# Mutating a minibinder against a lectin

Target lectin sequence: MRRLLLATAATFLAAAGVAYSQGATMSFFVTSVGSGKGADLGGIKGADAHCAALAEAVGVTGTIWAAYLSTSDADARDRIGKGPWVNAKGVKIADDVASLHGDANAITKETALNEKGEVVNGRGDKPNRHDVLTGSKPDGTKIADQTCGDWTMSGADGVAMVGHHDRTGLDDSAAAKSWNSSHASRGGCSQEALQGTGGDGLFYCFAVN

Starting minibinder sequence: QKKKKRILKQMKEILVDMWEIFQKIQKHEKKLEKGEDVEKTKKKLPLLYDEFNQLFEYFMKLLKRLQ

Predicted complex (target, then binder):
């Protein structure tokens, strides 16, 4: 009788744990695919819709998503809610906005998973895809002229500030290792320029609620 | 022609980046010749060459568009 009761309790606890893990565990991801139009994401609203669409495709519904993107009149840090955030595997990325923008966030190549729970190509992979669009300073505030026209440009004109999701660059500077504010895009805002210089038009998505 | 002017602008930007990476490669190769920071430099040089080659491939694509 005691062994049967322990087995029954363990089964119920496992089932409850599985039920809780399905509904809303992912609250952070790097997009597995961009718009295909470089930094033309259809503006900030188009980027937010892309976050929602990718999350819904993997079964995460009922969540409000914001792209981690600044515009000429909005700061990314103010758009993403309050935290905490976890990746597709339940690893905590940050407790709140302050820790996300300080030294305590857990963003690395191994934790900056896409919405499918996959490691995103980084420096040393072929192709390198470690550039992530942000338009932001390290503190998550806007760089107003580095947003590729507030995410509407897909040509050679304009630039976007990018970060490195894998915290790796060509030197050991803070900028080279910044997840959100490393350097301006090279060659402009087009999909081809972003792909040819270390990106793919990818961006971070955060759950607001 | 406006399209060719934009391509030349992109090529100029890429060349500036390639030049900066080339200077980093030269610095690291000199360190290897002197036996300085050997383990760190052996890790950095392949990444620098990979970035240079990626930019060069994109530069060559832009050049073909001018023809």
């Amino acid at each position: 009788m005691r062994r049967l009761l322990l087995a029954t309790a363990a089964t119920f606890l496992a089932a409850a744990g599985v039920a809780y893990s399905q509904g809303a565990t992912m609250s952070f991801f790097v997009t597995s695919v961009g718009s295909g139009k470089g930094a033309d994401l259809g503006g900030i609203k188009g980027a937010d819709a892309h976050c929602a669409a990718l999350a819904e495709a993997v079964g995460v519904t009922g969540t409000i998503w914001a792209a981690y993107l600044s515009t000429s009149d909005a700061d990314a840090r103010d758009r993403i809610g309050k935290g905490p955030w976890v990746n597709a595997k339940g690893v905590k990325i940050a407790d709140d906005v302050a820790s996300l923008h300080g030294d305590a966030n857990a963003i690395t190549k191994e934790t900056a998973l896409n919405e499918k729970g996959e490691v995103v190509n980084g420096r040393g992979d072929k192709p390198n895809r470690h550039d992530v669009l942000t338009g932001s300073k390290p503190d998550g505030t806007k760089i107003a002229d580095q947003t590729c026209g507030d995410w509407t440009m897909s040509g050679a004109d304009g630039v976007a500030m990018v970060g490195h999701h894998d915290r790796t660059g060509l030197d050991d500077s803070a900028a080279a290792k910044s997840w959100n504010s490393s350097h301006a895009s090279r060659g402009g805002c087009s999909q081809e320029a972003l792909q040819g210089t270390g990106g793919d038009g990818l961006f971070y998505c955060f759950a607001v609620n | 022609q406006k399209k060719k002017k934009r391509i030349l602008k992109q090529m100029k930007e890429i060349l500036v980046d390639m030049w900066e990476i080339f200077q980093k490669i030269q610095k690291h190769e000199k360190k290897l010749e002197k036996g300085e920071d050997v383990e760190k430099t052996k890790k950095k040089l392949p990444l620098l060459y990979d970035e240079f080659n990626q930019l060069f491939e994109y530069f060559m694509k832009l050049l073909k568009r001018l023809q």

All structures described here, and every gain, loss or lack of change in binding, were computed rather than measured.

## D17L and E51R

The binder with D17L and E51R was predicted to underperform the starting design. The binder's Asp17 and Glu51 had both formed salt bridges with target Arg186, and Glu51 had also paired with target Arg123 and rested against Leu170. The variant could not be placed reliably on the target. Removing two negative charges and adding a positive one near these arginines probably spoiled the charge match. The starting sequence remained the working design.

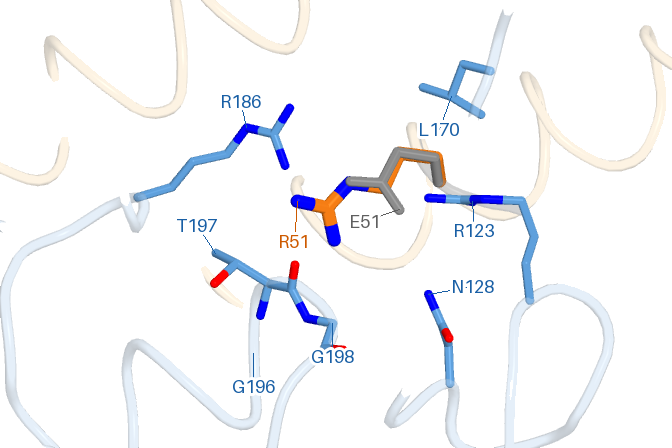
E51R is overlaid on the earlier design's pose near target Arg123, Leu170 and Arg186, with the old side chain gray, the new one orange and target residues blue. Here and below, any dashes link polar atoms that lie close in one sampled model; the text goes by what most predictions agree on, which may be fewer bonds.

## V16A and R65K

The computed outcome of V16A with R65K was a gain in binding. Binder position 16 made no persistent target contact as either valine or alanine, while Lys65 kept the salt bridge that Arg65 had made with target Glu192. These contacts did not explain the gain, and neither mutation could be credited alone. Both entered the working design.

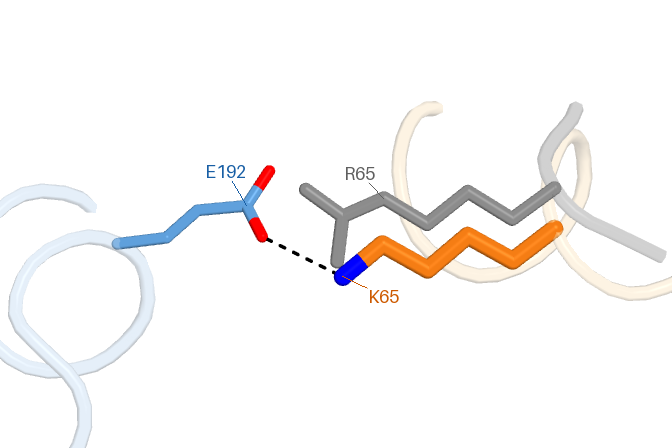
R65K is shown beside target Glu192.

## K9R

The K9R variant was compared with the working design, and its predicted binding was judged better. The binder's Lys9 had paired with target Asp157 in the starting model but had no stable partner in the working design. Arg9 formed that salt bridge and also a hydrogen bond to the backbone of target Ala156. Arginine's broad guanidinium group, with several hydrogen-bond donors, probably let it engage both at once. K9R was carried forward.

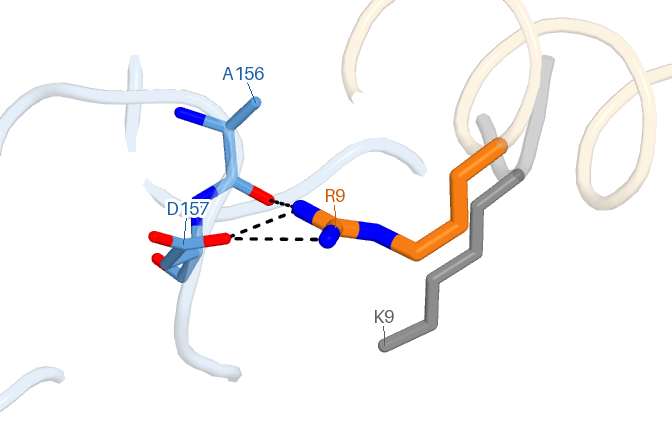
K9R is shown with target Ala156 and Asp157.

## E51W and Y58N

The modelled grip of the E51W and Y58N variant loosened sharply. On the binder's second helix, Glu51 had lain against target Leu170 and formed a salt bridge with Arg123, while Tyr58 had covered target Glu192, Ala193, Gly196 and Thr197. No dependable bound arrangement emerged for the variant. Tryptophan lacks the negative charge and asparagine the broad aromatic surface, so either mutation could have hurt. Neither was kept.

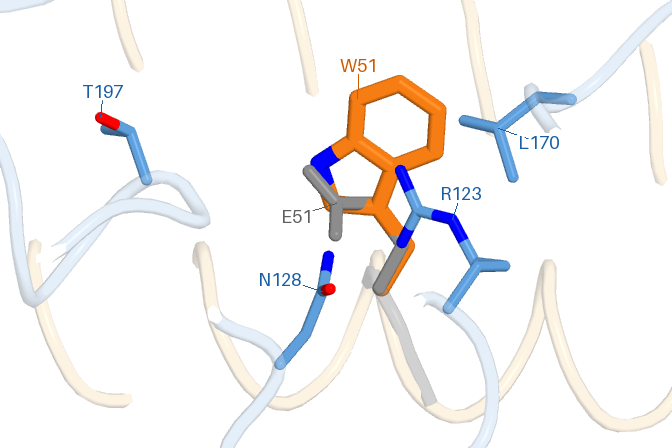
E51W is overlaid on the earlier design's pose among target Arg123, Asn128, Leu170 and Thr197.

## E13N and E51R

Predicted binding by the E13N and E51R variant trailed far behind that of the working design. The binder's Glu13 had hydrogen-bonded to the backbone of target Gly187, and Glu51 had paired with target Arg123. The variant's position on the target was uncertain. The shorter Asn13 might not have reached that backbone, and Arg51 might have repelled Arg123, but the effects were not separated. Both mutations were dropped.

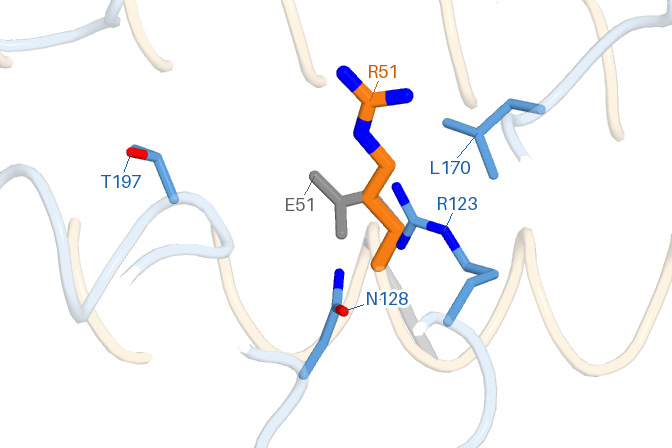
E51R is superimposed on the earlier design's pose near target Arg123, Asn128, Leu170 and Thr197.

## Q10F

Carrying Q10F, the binder was predicted to bind far worse than the working design. Gln10, on its first helix, had nestled against target Ala156 and Gly187 and hydrogen-bonded to the Gly187 backbone. The variant gave no trustworthy model of the complex. Phenylalanine's side chain cannot make that hydrogen bond, and its rigid ring may also have fitted poorly. Gln10 stayed.

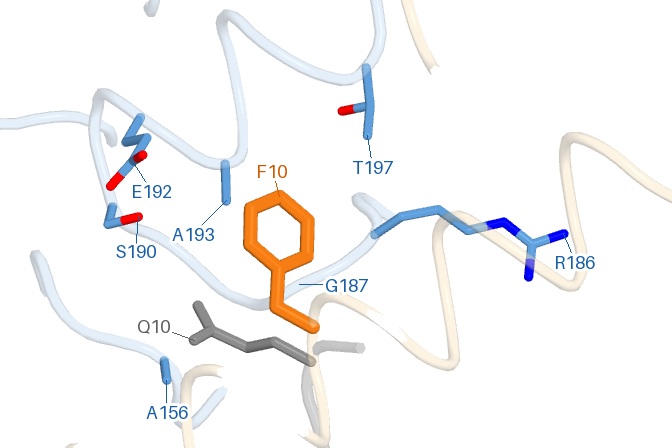
Q10F is shown near target Ala156, Arg186, Gly187 and Ser190.

## R9E and K24W

The binder with R9E and K24W was computed to underperform the working design by a wide margin. Its Arg9 had engaged target Ala156 and Asp157, and its Lys24 had formed a salt bridge with target Asp171. New contacts could not be assigned with confidence. Both mutations removed a positive partner for a target aspartate, and Glu9 may have added repulsion. The pair was discarded.

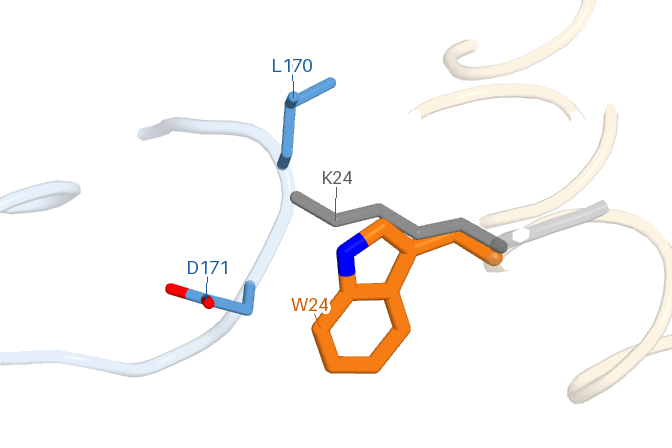
K24W is shown beside target Leu170 and Asp171.

## L47T and E51H

The predicted outcome of L47T with E51H was a loss of binding. The binder's Leu47 had packed against target Arg123, whereas the smaller Thr47 only grazed Arg123 and Gly124. His51 still lay against target Arg123 and Leu170, but a hydrogen bond replaced the salt bridge. Target Leu170 also lost contact with binder Leu48 and gained contact with binder Lys24. A weaker hold on Arg123, through packing, charge or both, was a plausible cause. The working design was unchanged.

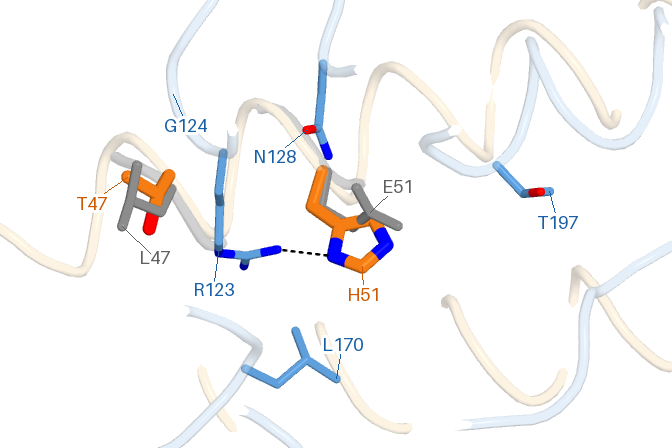
E51H and L47T are shown with target Arg123, Gly124 and Leu170.

## Q10M

Set against the working design, the Q10M variant was judged far worse in predicted binding. It found no convincing placement on the target. Methionine is flexible and close to glutamine in size, but lacks the amide with which binder Gln10 had bonded to the backbone of target Gly187. Together with Q10F, this suggested that the position needed its polar group and that hydrophobic bulk was no substitute. Gln10 was again retained.

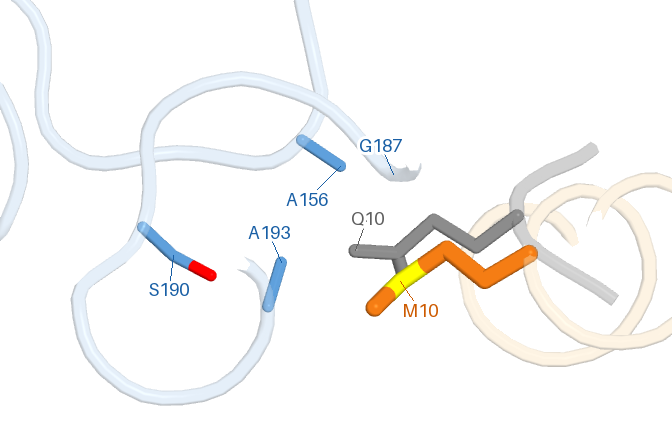
Q10M is shown among target Ala156, Gly187, Ser190 and Ala193.

## E13V and E57D

The computed grip of the E13V and E57D variant loosened greatly. Binder Val13 lost the hydrogen bond that Glu13 had made to the backbone of target Gly187 and only brushed that residue. The binder's Arg6 also stopped packing against target Ala156. Binder position 57 had no lasting target contact before or after, so the contacts pointed toward E13V, although aspartate's poorer helix propensity could have contributed. Neither mutation was kept.

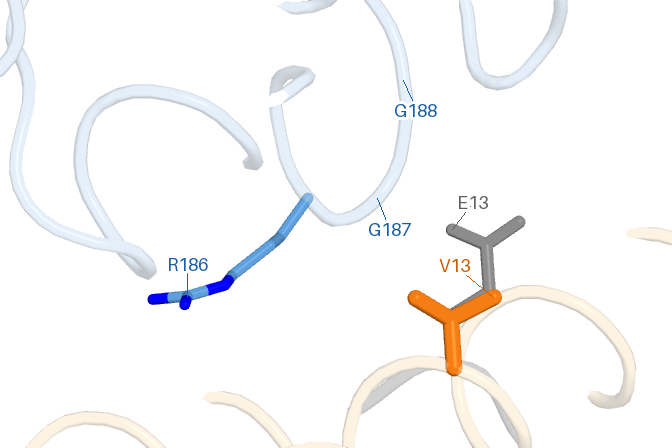
E13V is shown with target Arg186, Gly187 and Gly188.

## L47G and D50N

Modelled binding by the L47G and D50N variant fell far short of that of the working design. Without the leucine side chain, binder Gly47 scarcely reached target Arg123 and Gly124. Binder Asn50 exchanged Asp50's salt bridge with target Lys126 for a hydrogen bond to the backbone of target Asp125. The binder's Leu48 and Glu51 both lost their packing against target Leu170, while its Lys24 gained contact there and its Gln54 bonded to the backbone of target Asn128. The lost packing and charge pairing, perhaps with glycine destabilizing the helix, apparently outweighed these additions. The variant was set aside.

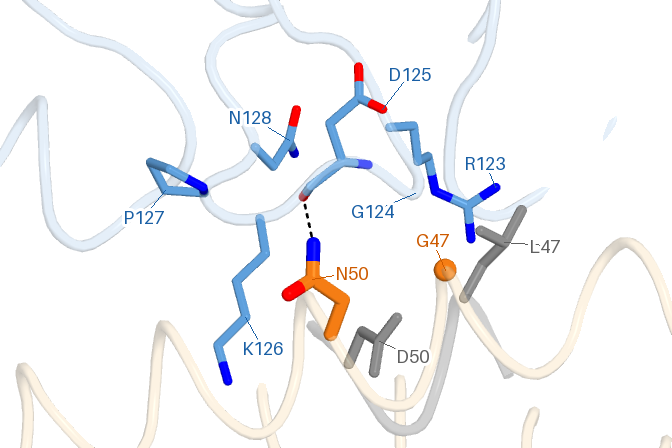
D50N and L47G are shown near target Arg123, Gly124, Asp125 and Lys126.

## Q54H

Carrying Q54H, the binder was expected to bind far worse than the working design. Like Gln54 before it, binder His54 hydrogen-bonded to the backbone of target Gln195 and sat against Gly196. The contacts therefore offered no explanation for so large a loss. Gln54 stayed.

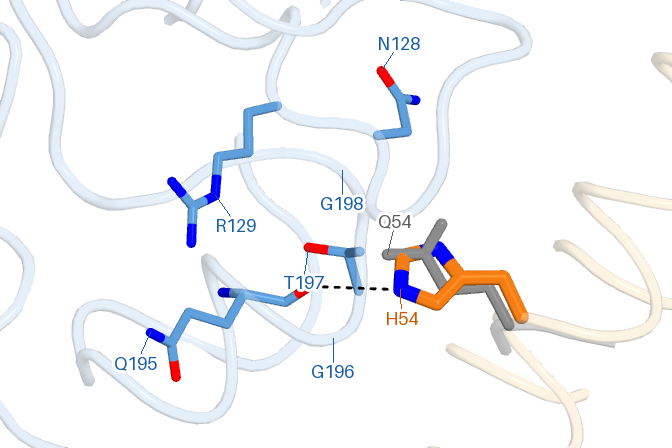
Q54H is shown with target Asn128, Gln195, Gly196 and Thr197.

## E13D and E51V

The binder with E13D and E51V was predicted to underperform the working design severely. How it would sit on the target was unresolved. Binder Asp13 kept the charge of Glu13 but may have been too short to reach the backbone of target Gly187, while Val51 could not replace Glu51's salt bridge with target Arg123. Either could have accounted for the loss, and both were dropped.

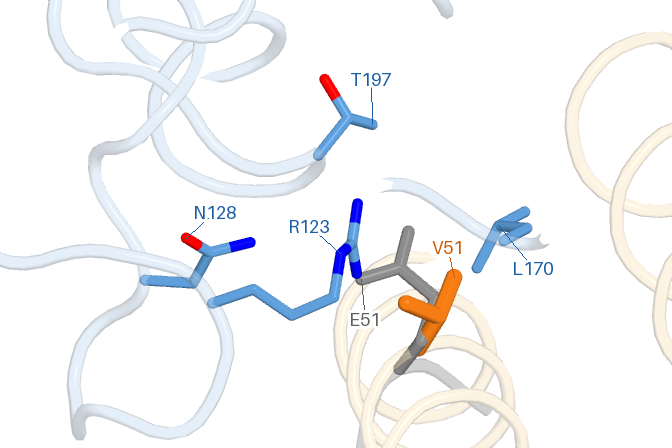
E51V is shown among target Arg123, Asn128, Leu170 and Thr197.

## R6K and D17Y

The computed outcome of R6K with D17Y was a large gain in binding. Binder Lys6 preserved Arg6's salt bridge with target Asp157 and its packing against Ala156, though it no longer packed against Asp157. Binder Tyr17 gave up Asp17's salt bridge with target Arg186 but still lay against that residue. Elsewhere, binder Glu13 gained contact with Arg186, and binder Gln54 added a hydrogen bond to the backbone of target Gly196. Packing was lost between binder Ile21 and target Leu170, and between binder Glu51 and target Arg123.

An aromatic ring can interact favorably with arginine's flat, charged end, which might explain why that salt bridge was dispensable. Neither mutation was tried alone, however, so the gain belonged to the pair. Both joined the working design.

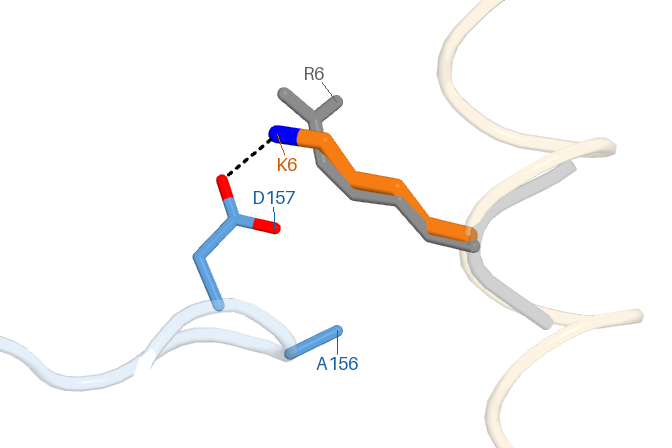
R6K is shown beside target Ala156 and Asp157.

## K34N and N53Q

The K34N and N53Q variant was compared with the working design, and its predicted binding was judged about equivalent. Neither binder position touched the target consistently before or after mutation, which fitted a neutral result. The mutations were not carried forward.

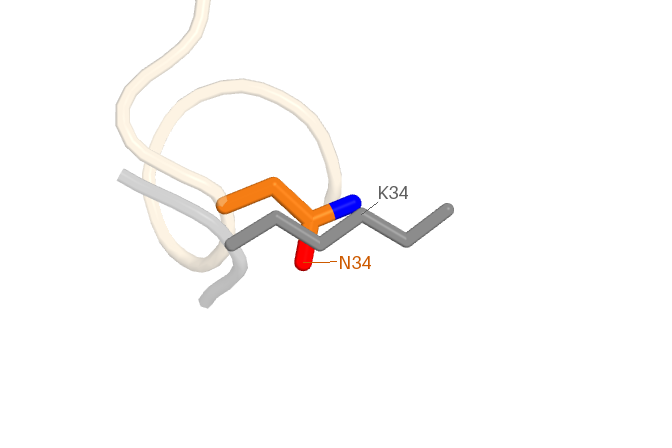
K34N is shown with no target residue near enough to draw.

## The final design and what the predictions favored

The best design overall carried R6K, K9R, V16A, D17Y and R65K. It was predicted to bind far better than the starting design, and its interface was modelled with confidence.

Final sequence: QKKKKKILRQMKEILAYMWEIFQKIQKHEKKLEKGEDVEKTKKKLPLLYDEFNQLFEYFMKLLKKLQ

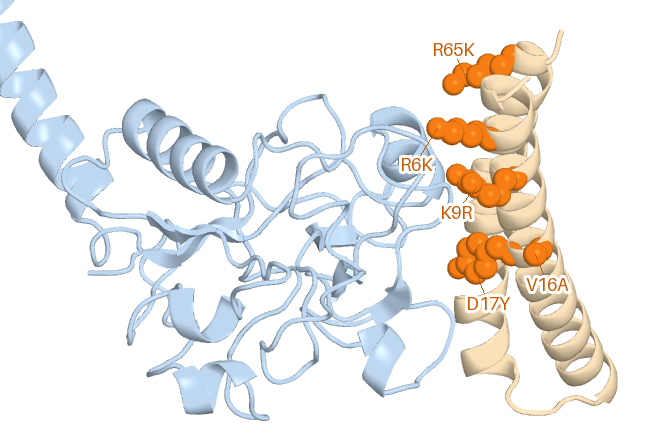
The whole final complex is shown with the target pale blue, the binder pale orange and side chains that differ from the start as orange spheres.

On the binder's first helix, the predictions favored positive side chains, Lys6 and Arg9, facing target Asp157, and long polar ones, Gln10 and Glu13, reaching the backbone of target Gly187. Aromatic Tyr17 against target Arg186 was favored together with Lys6.

On the second helix, they favored hydrophobic Leu47 and acidic Glu51 at target Arg123, Gln54 along the backbone of target Gln195 and Gly196, and Tyr58's broad ring over the patch between target Glu192 and Thr197. Binder Leu48 and Leu55, never mutated, rested against target Leu170 and Thr197. Binder lysines completed the charge match: Lys24 with target Asp171, Lys40 and Lys44 with Asp172, and Lys65 with Glu192.

The clearest binder changes to avoid were hydrophobic replacements for Gln10 and histidine at position 54, each predicted to be very costly alone. The predictions also disfavored replacing Glu13 or Glu51, shrinking Leu47 or Tyr58, and removing the positive charges at positions 9 and 24, although that evidence came only from paired mutations.